The target is the HicB-like antitoxin of toxin-antitoxin system domain-containing protein from Frankia.

Target sequence: MSAAWKQTTMTIRSADQVYTIRIETAEIDGGYIAEVLELPGCVSQGDSLDETVDNIIDAMILVLEVQSGQHLSVGRHEQPDADRLPTELTVPVRVAA

Starting minibinder, 81 residues: MIKYGNLELTVEEIKLLFERPEEGAELLRKKDPDATVQVKNGAVIIEKPRYPPIFFRKKKNGKKVFVGPKEFFKEVIKELR

Structure prediction before any mutation:
């Protein structure tokens, strides 16, 4: 049973949009589950915090692509540590092509 | 068997949604006539009355992306292990 870290939030900033990511530990198998509070159902999972953040960004991009009908690209951003979250992460997102 | 409202999905049907979204969408339309099912940008989008939408997509690198309520997401992951 893993309960060393239960839940926290971080902010992802992309241009004029701000997203609140809630991350909590998975129940039995360890790892993390993330959700985007402003995008209901936008959820991801990872074995480490950095993987989980990468995966939630992927999920966000899918949701935004579906809503807009466009292909989106993610620019360079800070890579989180495997066991620590930044308070805020700036993630450039642009329409591809 | 994974349930979302009255929609019941087997592991094989979920794999179909990721691998062949147009075929999976047609299957879902037949199983649940009350759902609106679309394919956009390779993602299968399922909208049901009074339920949050759910999305399935397989990226070109083989990674599977799912959007849906947290409890439904956990069931999908458990069945795909």
């Amino acid at each position: 049973m893993s309960a060393a870290w239960k839940q926290t939030t971080m902010t992802i900033r992309s241009a004029d949009q701000v997203y609140t990511i809630r991350i909590e530990t998975a129940e039995i198998d360890g790892g993390y589950i993330a959700e985007v509070l402003e995008l209901p159902g936008c959820v991801s999972q990872g074995d480490s915090l950095d993987e989980t953040v990468d995966n939630i960004i992927d999920a966000m991009i899918l949701v935004l692509e579906v809503q807009s009908g466009q292909h989106l690209s993610v620019g360079r951003h800070e890579q989180p540590d495997a066991d620590r979250l930044p308070t805020e992460l700036t993630v450039p997102v642009r329409v591809a092509a | 068997m994974i349930k979302y409202g009255n929609l019941e999905l087997t592991v094989e049907e979920i794999k179909l949604l990721f691998e062949r979204p147009e075929e999976g969408a047609e299957l879902l339309r037949k199983k649940d006539p009350d759902a609106t099912v679309q394919v956009k940008n390779g993602a299968v989008i399922i909208e049901k009355p009074r339920y949050p939408p759910i999305f399935f997509r397989k990226k070109k690198n083989g990674k599977k992306v799912f959007v849906g309520p947290k409890e439904f997401f956990k069931e999908v992951i458990k069945e795909l292990r």

Every structure and binding outcome here is computed by a model, not measured.

## Variant 1: p.Val65Lys and p.Pro69Asn

Binder Val65, on strand 6, grazes target Asp58 and Ala59, while the binder's loop residue Pro69 brushes target Gly41. Together, p.Val65Lys and p.Pro69Asn are expected to hurt, so the starting design remains the incumbent, the best so far. The model cannot place this variant reliably, leaving no contacts to explain why.

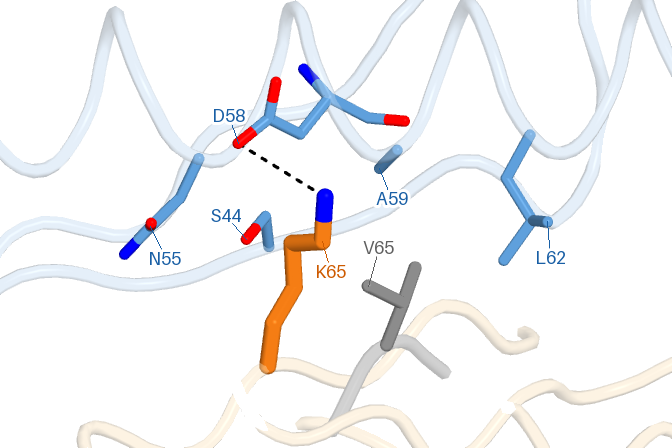
Close-up of p.Val65Lys, with the old side chain gray, the new one orange and target residues, including Asp58, Ala59 and Leu62, blue. Dashes in these pictures mark polar contacts in a single prediction; the discussion ignores those that don't recur across predictions.

## Variant 2: p.Lys63Arg and p.Arg81Asn

On binder strand 6, p.Lys63Arg replaces a lysine that just reaches target Asn55, and in a loop, p.Arg81Asn replaces an arginine salt-bridged to target Asp29. The variant ranks about level with the incumbent and is not kept. Arg63 forms salt bridges with target Glu51 and Asp54, binder Phe73 gains contact with target Ile33, and Asn81 has no lasting partner. The gains and the loss may cancel.

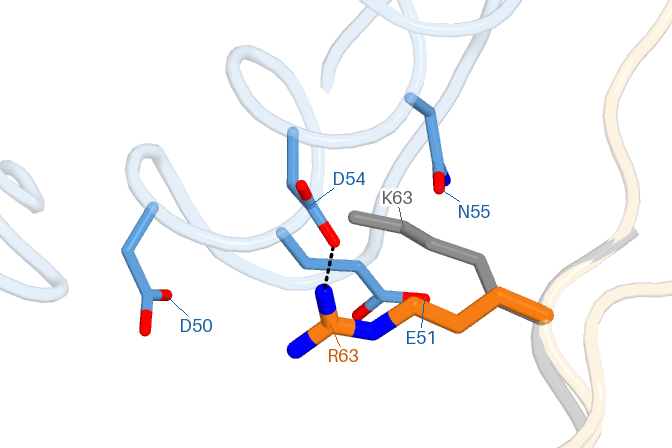
p.Lys63Arg near target Glu51, Asp54 and Asn55, with the old binder laid onto the new pose.

## Variant 3: p.Gly68Leu

Gly68, in a binder loop, makes a backbone-to-backbone hydrogen bond with target Gly41. With p.Gly68Leu, predicted affinity is essentially unchanged, and the incumbent stays. Leucine only skims Gly41 and the hydrogen bond disappears, suggesting that this bond is dispensable.

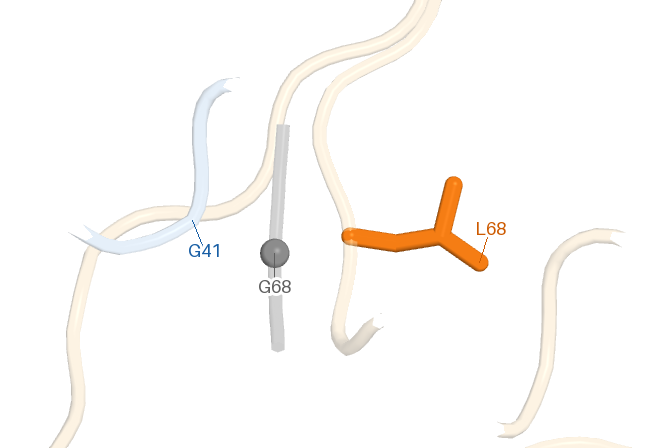
p.Gly68Leu beside target Gly41.

## Variant 4: p.Ile45Val and p.Val67Thr

Binder Ile45 on strand 4 and Val67 on strand 6 rest against the target's helical residues Val66 and Val63, respectively. The combination of p.Ile45Val and p.Val67Thr ranks higher and becomes the incumbent.

Val45 keeps the Val66 contact, while Thr67 lies against target Ala59 and hydrogen-bonds to the backbone of target Gly41 and Val43. Threonine is shaped like valine but swaps a methyl for a hydroxyl, so it can satisfy backbone groups without needing more room. That plausibly explains the gain, although neither substitution is tested alone.

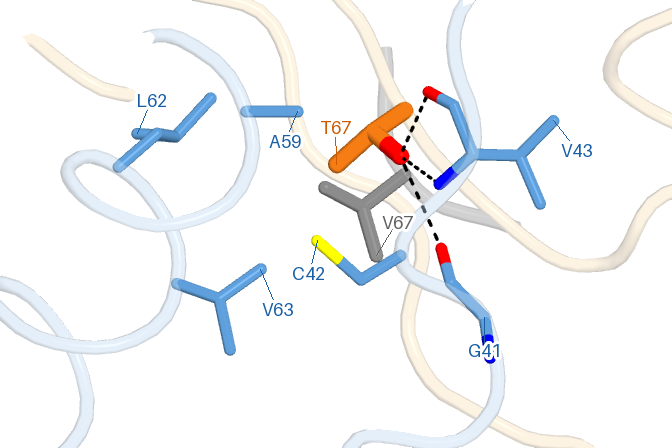
p.Val67Thr among target Gly41, Val43, Ala59 and Val63.

## Variant 5: p.Arg57Met and p.Gly68Thr

Arg57, on binder strand 5, leans on target Leu62 and forms a salt bridge with target Glu65; binder Gly68 still bonds to target Gly41. Introducing p.Arg57Met and p.Gly68Thr is computed to be unfavorable, and both are dropped.

Met57 finds no stable partner, and Thr68 only brushes target Pro40 and Gly41. The binder shifts, gaining some contacts but losing its Thr67 hydrogen bonds and the contact between its Phe55 and target Val66. Since position 68 tolerates leucine, the missing charge or threonine's branched shape may be responsible.

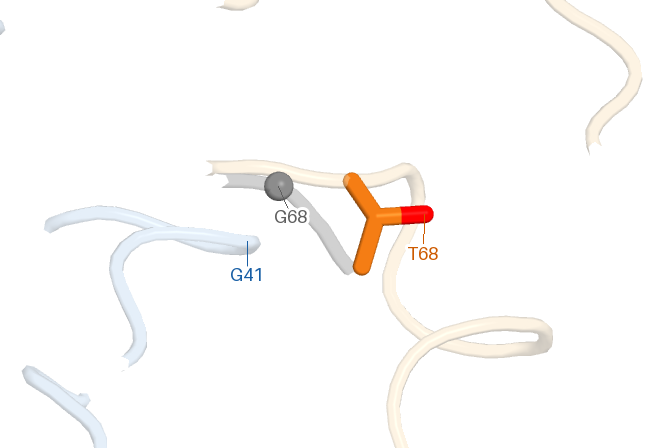
p.Gly68Thr next to target Gly41.

## Variant 6: p.Phe55Val and p.Thr67Gln

The strand 5 substitution p.Phe55Val removes a ring covering target Leu62, Val63 and Val66, while p.Thr67Gln replaces the threonine bonded to the target backbone. This variant comes out far behind in the prediction and is discarded. No dependable bound structure emerges, but valine may be too small for the hydrophobic patch, and glutamine too long for threonine's niche.

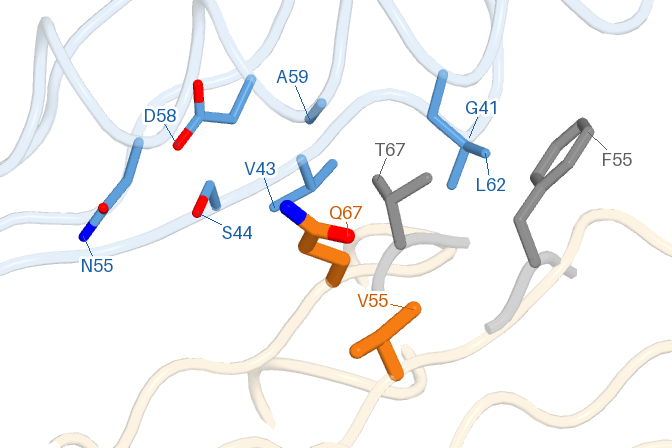
p.Thr67Gln and p.Phe55Val with target Gly41, Val43, Ala59 and Leu62.

## Variant 7: p.Phe55Tyr

On its own, p.Phe55Tyr adds a hydroxyl to the binder ring lying over target Leu62, Val63 and Val66. It is expected to enhance affinity and joins the incumbent. Tyrosine touches the same residues, so the contacts do not explain the gain. Perhaps a polar tip suits the edge of this hydrophobic patch.

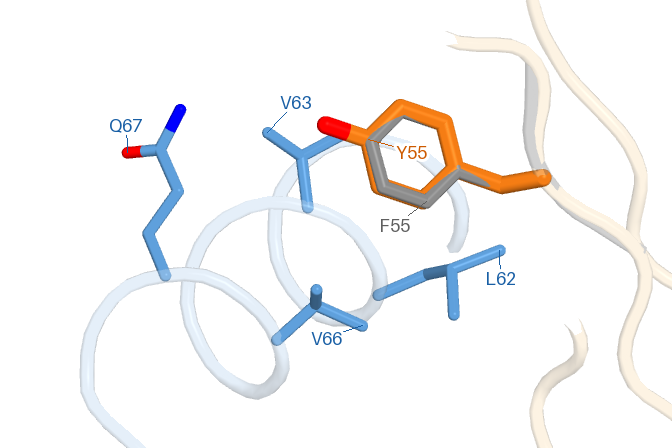
p.Phe55Tyr with target Leu62, Val63, Val66 and Gln67.

## Variant 8: p.Tyr55Phe and p.Arg57Gly

Here p.Tyr55Phe returns phenylalanine to that patch, and p.Arg57Gly removes the side chain that meets target Leu62 and Glu65. The pair ranks lower, leaving the incumbent in place. Phe55 retains the ring's contacts, but Gly57 hardly reaches Leu62 and cannot form a salt bridge. Undoing the previous gain and stripping position 57 probably both cost something, despite new contacts elsewhere with target Asp58 and His71.

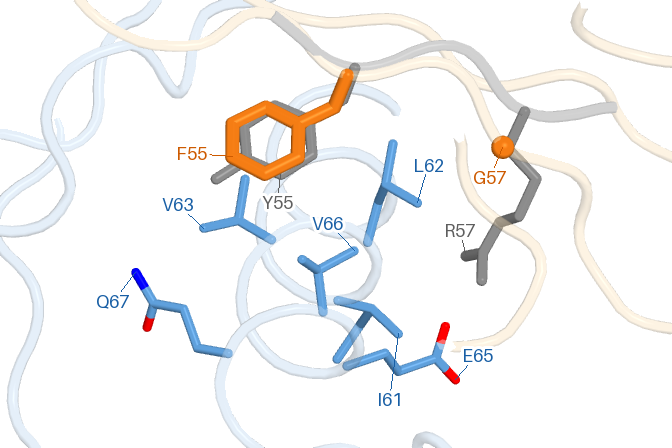
p.Tyr55Phe and p.Arg57Gly facing target Leu62, Val63, Glu65 and Val66.

## Variant 9: p.Pro52Gln and p.Arg57Lys

Pro52, in a binder loop, has no consistent target contact, whereas binder Arg57 engages target Leu62 and Glu65. With p.Pro52Gln and p.Arg57Lys, the design comes out ahead in the prediction, and both carry forward. Gln52 now rests against target Pro40, and Lys57 preserves both the packing and the salt bridge. The added loop contact is a plausible cause, though the two effects cannot be separated.

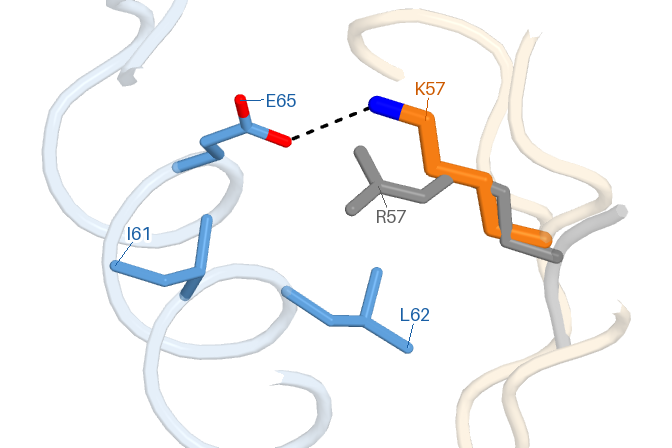
p.Arg57Lys near target Ile61, Leu62 and Glu65.

## Variant 10: p.Pro69Ala and p.Phe73Trp

Phe73, on binder helix 3, lies across the target strand residues Val43, Ser44 and Gln45, and binder Pro69 grazes target Gly41. Combining p.Pro69Ala with p.Phe73Trp is expected to reduce affinity, so neither is kept. Both new residues keep the old partners, which leaves the cause unclear. Alanine may loosen the loop, or the larger ring may fit less comfortably.

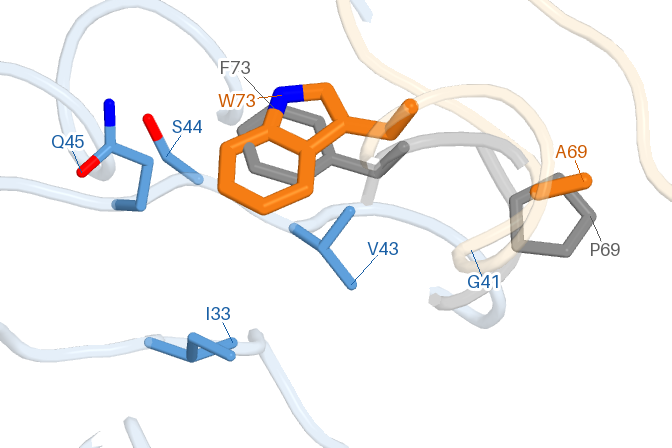
p.Phe73Trp and p.Pro69Ala with target Gly41, Val43, Ser44 and Gln45.

## Variant 11: p.Val65Tyr and p.Phe73Tyr

In the incumbent, binder Val65 nestles against target Asp58 and Leu62, and binder Phe73 covers the target strand. The variant carrying p.Val65Tyr and p.Phe73Tyr ranks far lower and is set aside.

Tyr65 contacts target Asn55 instead, while Tyr73 adds contact with target Ile33 and a hydrogen bond to the backbone of target Gln45. Elsewhere, binder Asn41, Lys57 and Lys63 lose polar links to target Gln70, Glu65 and Asn55, respectively. A bulky ring at position 65 may disturb the fit along the target helix, outweighing any local gains.

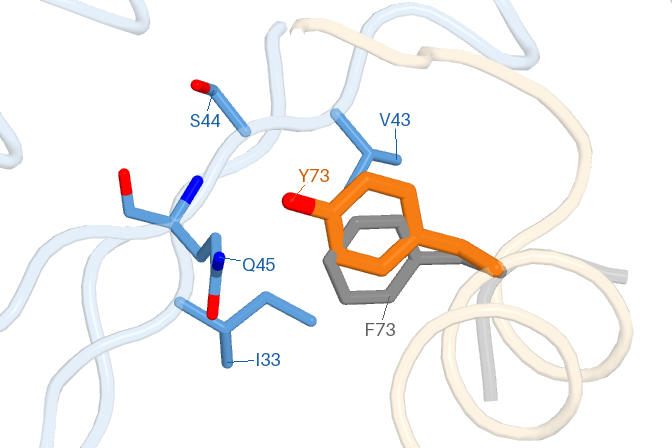
p.Phe73Tyr near target Ile33, Val43, Ser44 and Gln45, with the old binder superimposed on the new pose.

## Variant 12: p.Lys63Leu

Binder Lys63 now hydrogen-bonds to target Asn55 and lies against target Asp58, forming a salt bridge with it. The single substitution p.Lys63Leu is computed to be strongly unfavorable, and the incumbent holds. Leucine makes only glancing contact with Asp58. Shorter and uncharged, it can supply neither polar interaction, which likely accounts for the drop.

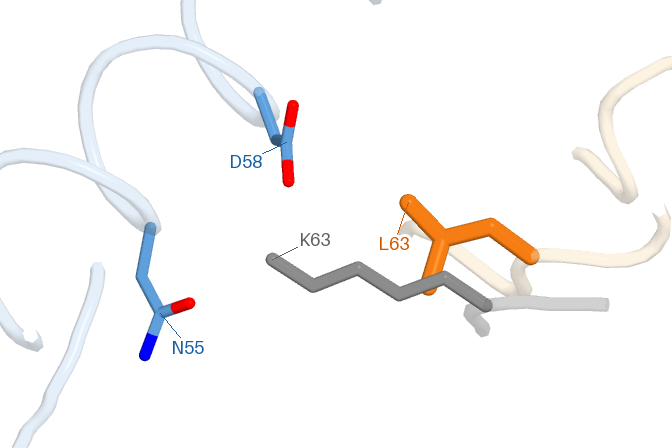
p.Lys63Leu beside target Asn55 and Asp58.

## Variant 13: p.Lys40Trp and p.Lys63Thr

On binder strand 3, p.Lys40Trp replaces a lysine that skims target Val66, while p.Lys63Thr replaces the partner of target Asn55 and Asp58. Together they are expected to hurt and are not adopted.

Trp40 spreads over target Glu65, Val66, Gly69, Gln70 and His71. However, Thr63 scarcely reaches Asp58, and binder Asn41 loses its hydrogen bond to the target's Gln70 backbone. The broader packing apparently fails to repay the lost polar interactions.

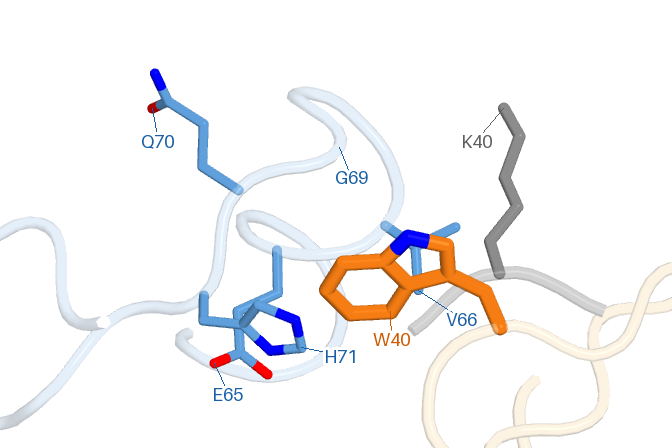
p.Lys40Trp with target Glu65, Val66, Gly69, Gln70 and His71.

## Variant 14: p.Gly24Ala and p.Lys74Asn

Neither Gly24 on binder helix 2 nor Lys74 on helix 3 maintains contact with the target in the incumbent. The pairing of p.Gly24Ala and p.Lys74Asn is expected to help, and this variant takes over. The new residues also stay clear of the target, and binder Lys70 loses its salt bridge to target Glu35, so the contacts offer no explanation. Alanine favors helices more than glycine does and might steady the fold.

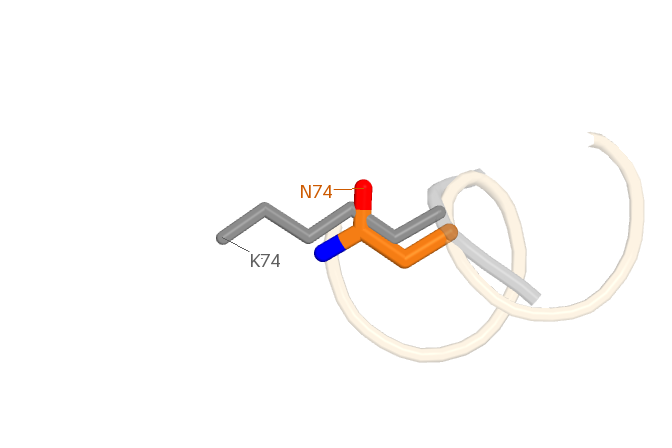
p.Lys74Asn, with no target residue close enough to be drawn.

## Variant 15: p.Pro69Glu and p.Lys70Val

Binder Pro69 lightly touches target Gly41, and its helix 3 neighbor Lys70 brushes target Ile33 and Val43. Making p.Pro69Glu and p.Lys70Val is expected to reduce affinity sharply, so the incumbent stays. Glu69 still grazes Gly41 and Val70 settles against Val43, changes that hardly explain the drop. Losing proline's rigidity, or making the binder more negative near target Glu35, could be the cause.

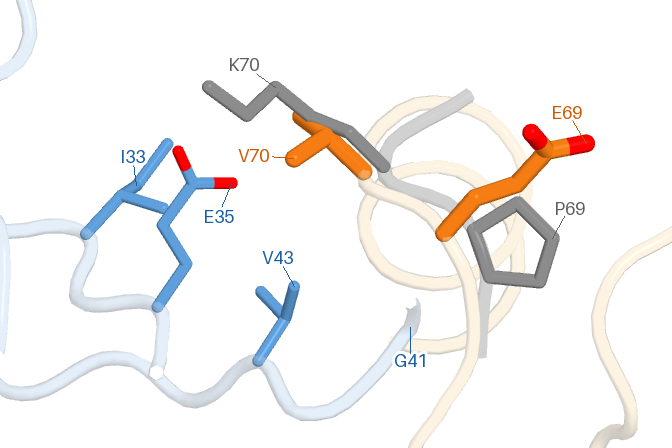
p.Lys70Val and p.Pro69Glu near target Ile33, Glu35, Gly41 and Val43.

## Variant 16: p.Lys63Leu and p.Thr67Trp

This variant repeats p.Lys63Leu, removing the links to target Asn55 and Asp58, and adds p.Thr67Trp where threonine touches target Ala59 and bonds to the backbone of target Val43. It falls far behind in the prediction and is dropped. The model finds no convincing placement. Tryptophan may crowd the site, but p.Lys63Leu is already very costly alone, so tryptophan's share is unknown.

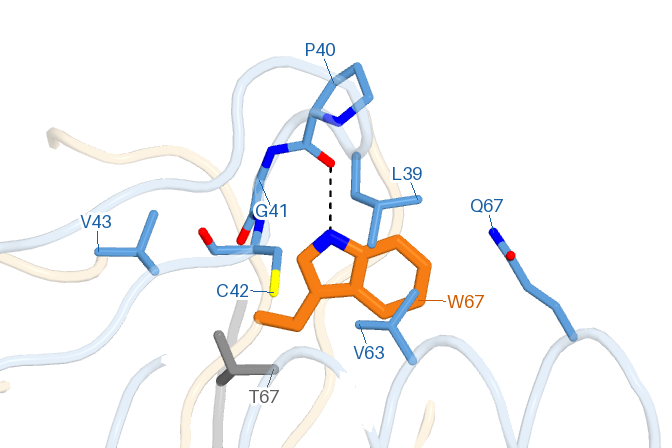
p.Thr67Trp among target Pro40, Gly41, Val43 and Val63.

## Variant 17: p.Lys63Asn and p.Pro69Thr

With p.Lys63Asn, a short, neutral polar residue replaces the lysine linked to target Asn55 and Asp58, while p.Pro69Thr alters the loop beside target Gly41. The result ranks much lower, and neither is retained.

Asn63 has no persistent partner, and Thr69 only skims Gly41. Some packing appears elsewhere, but binder Thr67 loses its hold on target Val43 and Ala59. Polarity alone seems insufficient at position 63, though the loop change may contribute.

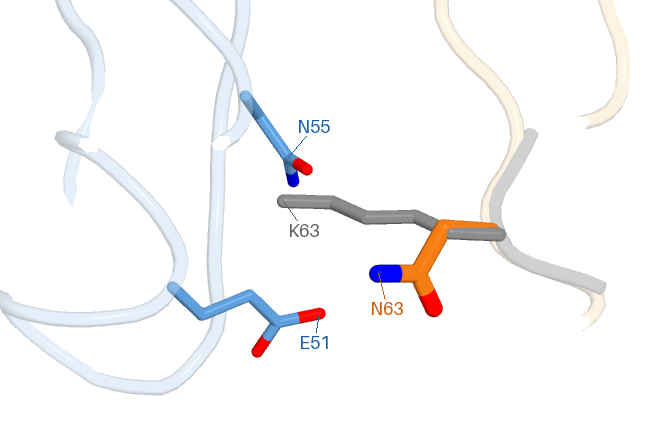
p.Lys63Asn near target Glu51 and Asn55, with the old binder overlaid on the new pose.

## Variant 18: p.Tyr55Phe and p.Phe73Leu

Binder Tyr55 covers target Leu62, Val63 and Val66, and binder Phe73 spans target Val43, Ser44 and Gln45. Applying p.Tyr55Phe and p.Phe73Leu is computed to be highly unfavorable, leaving the incumbent unchanged. Phe55 keeps the same partners, but Leu73 no longer reaches Gln45. Giving up tyrosine's earlier advantage probably combines with poorer coverage of the strand.

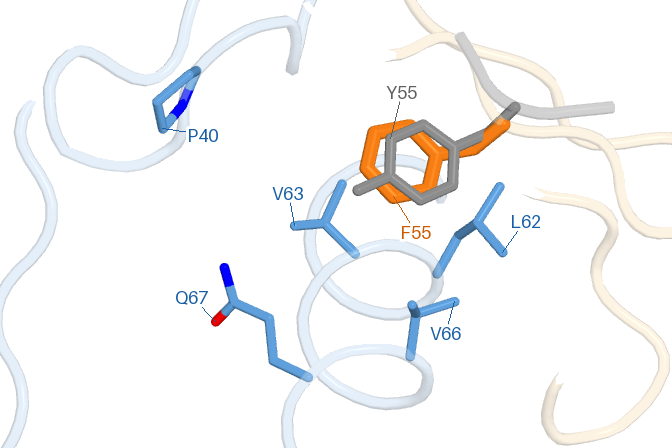
p.Tyr55Phe with target Pro40, Leu62, Val63 and Val66.

## The resulting design

Variant 14 is the best overall and ranks far higher than the start, with a confidently predicted interface. It carries p.Gly24Ala, p.Ile45Val, p.Pro52Gln, p.Phe55Tyr, p.Arg57Lys, p.Val67Thr and p.Lys74Asn.

Final sequence: MIKYGNLELTVEEIKLLFERPEEAAELLRKKDPDATVQVKNGAVVIEKPRYQPIYFKKKKNGKKVFTGPKEFFNEVIKELR

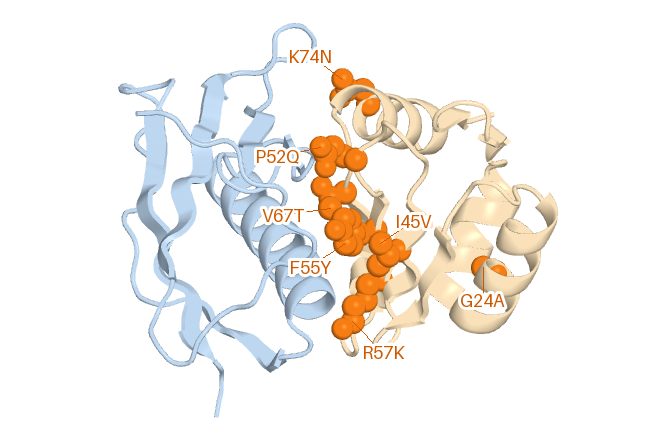
The whole final complex, with the target pale blue, the binder pale orange and side chains that differ from the start as orange spheres.

## What this target wants

Over the target's hydrophobic Leu62, Val63 and Val66, the predictions favor an aromatic ring at binder position 55, preferably tyrosine, accompanied by compact valines at 45 and 65. The acidic and polar part of that helix appears to want long, positive side chains: binder Lys63 engages target Asn55 and Asp58, and binder Lys59 also pairs with Asp58. The favored designs keep lysine or arginine at binder position 57 too.

Along the target's strand and adjoining loop, the predictions favor a small hydrogen-bonding residue, binder Thr67, at the backbone of target Val43, with binder Phe73 lying across the strand and binder Gln52 against target Pro40.

The clearest thing to avoid is a shorter, uncharged residue at binder position 63. Variants that enlarge binder positions 65 or 67, or replace Pro69 or Phe73, also rank lower, although each carries a second substitution. Throughout, the predictions tend to favor conservative changes that preserve polar links over extra bulk that merely adds contacts.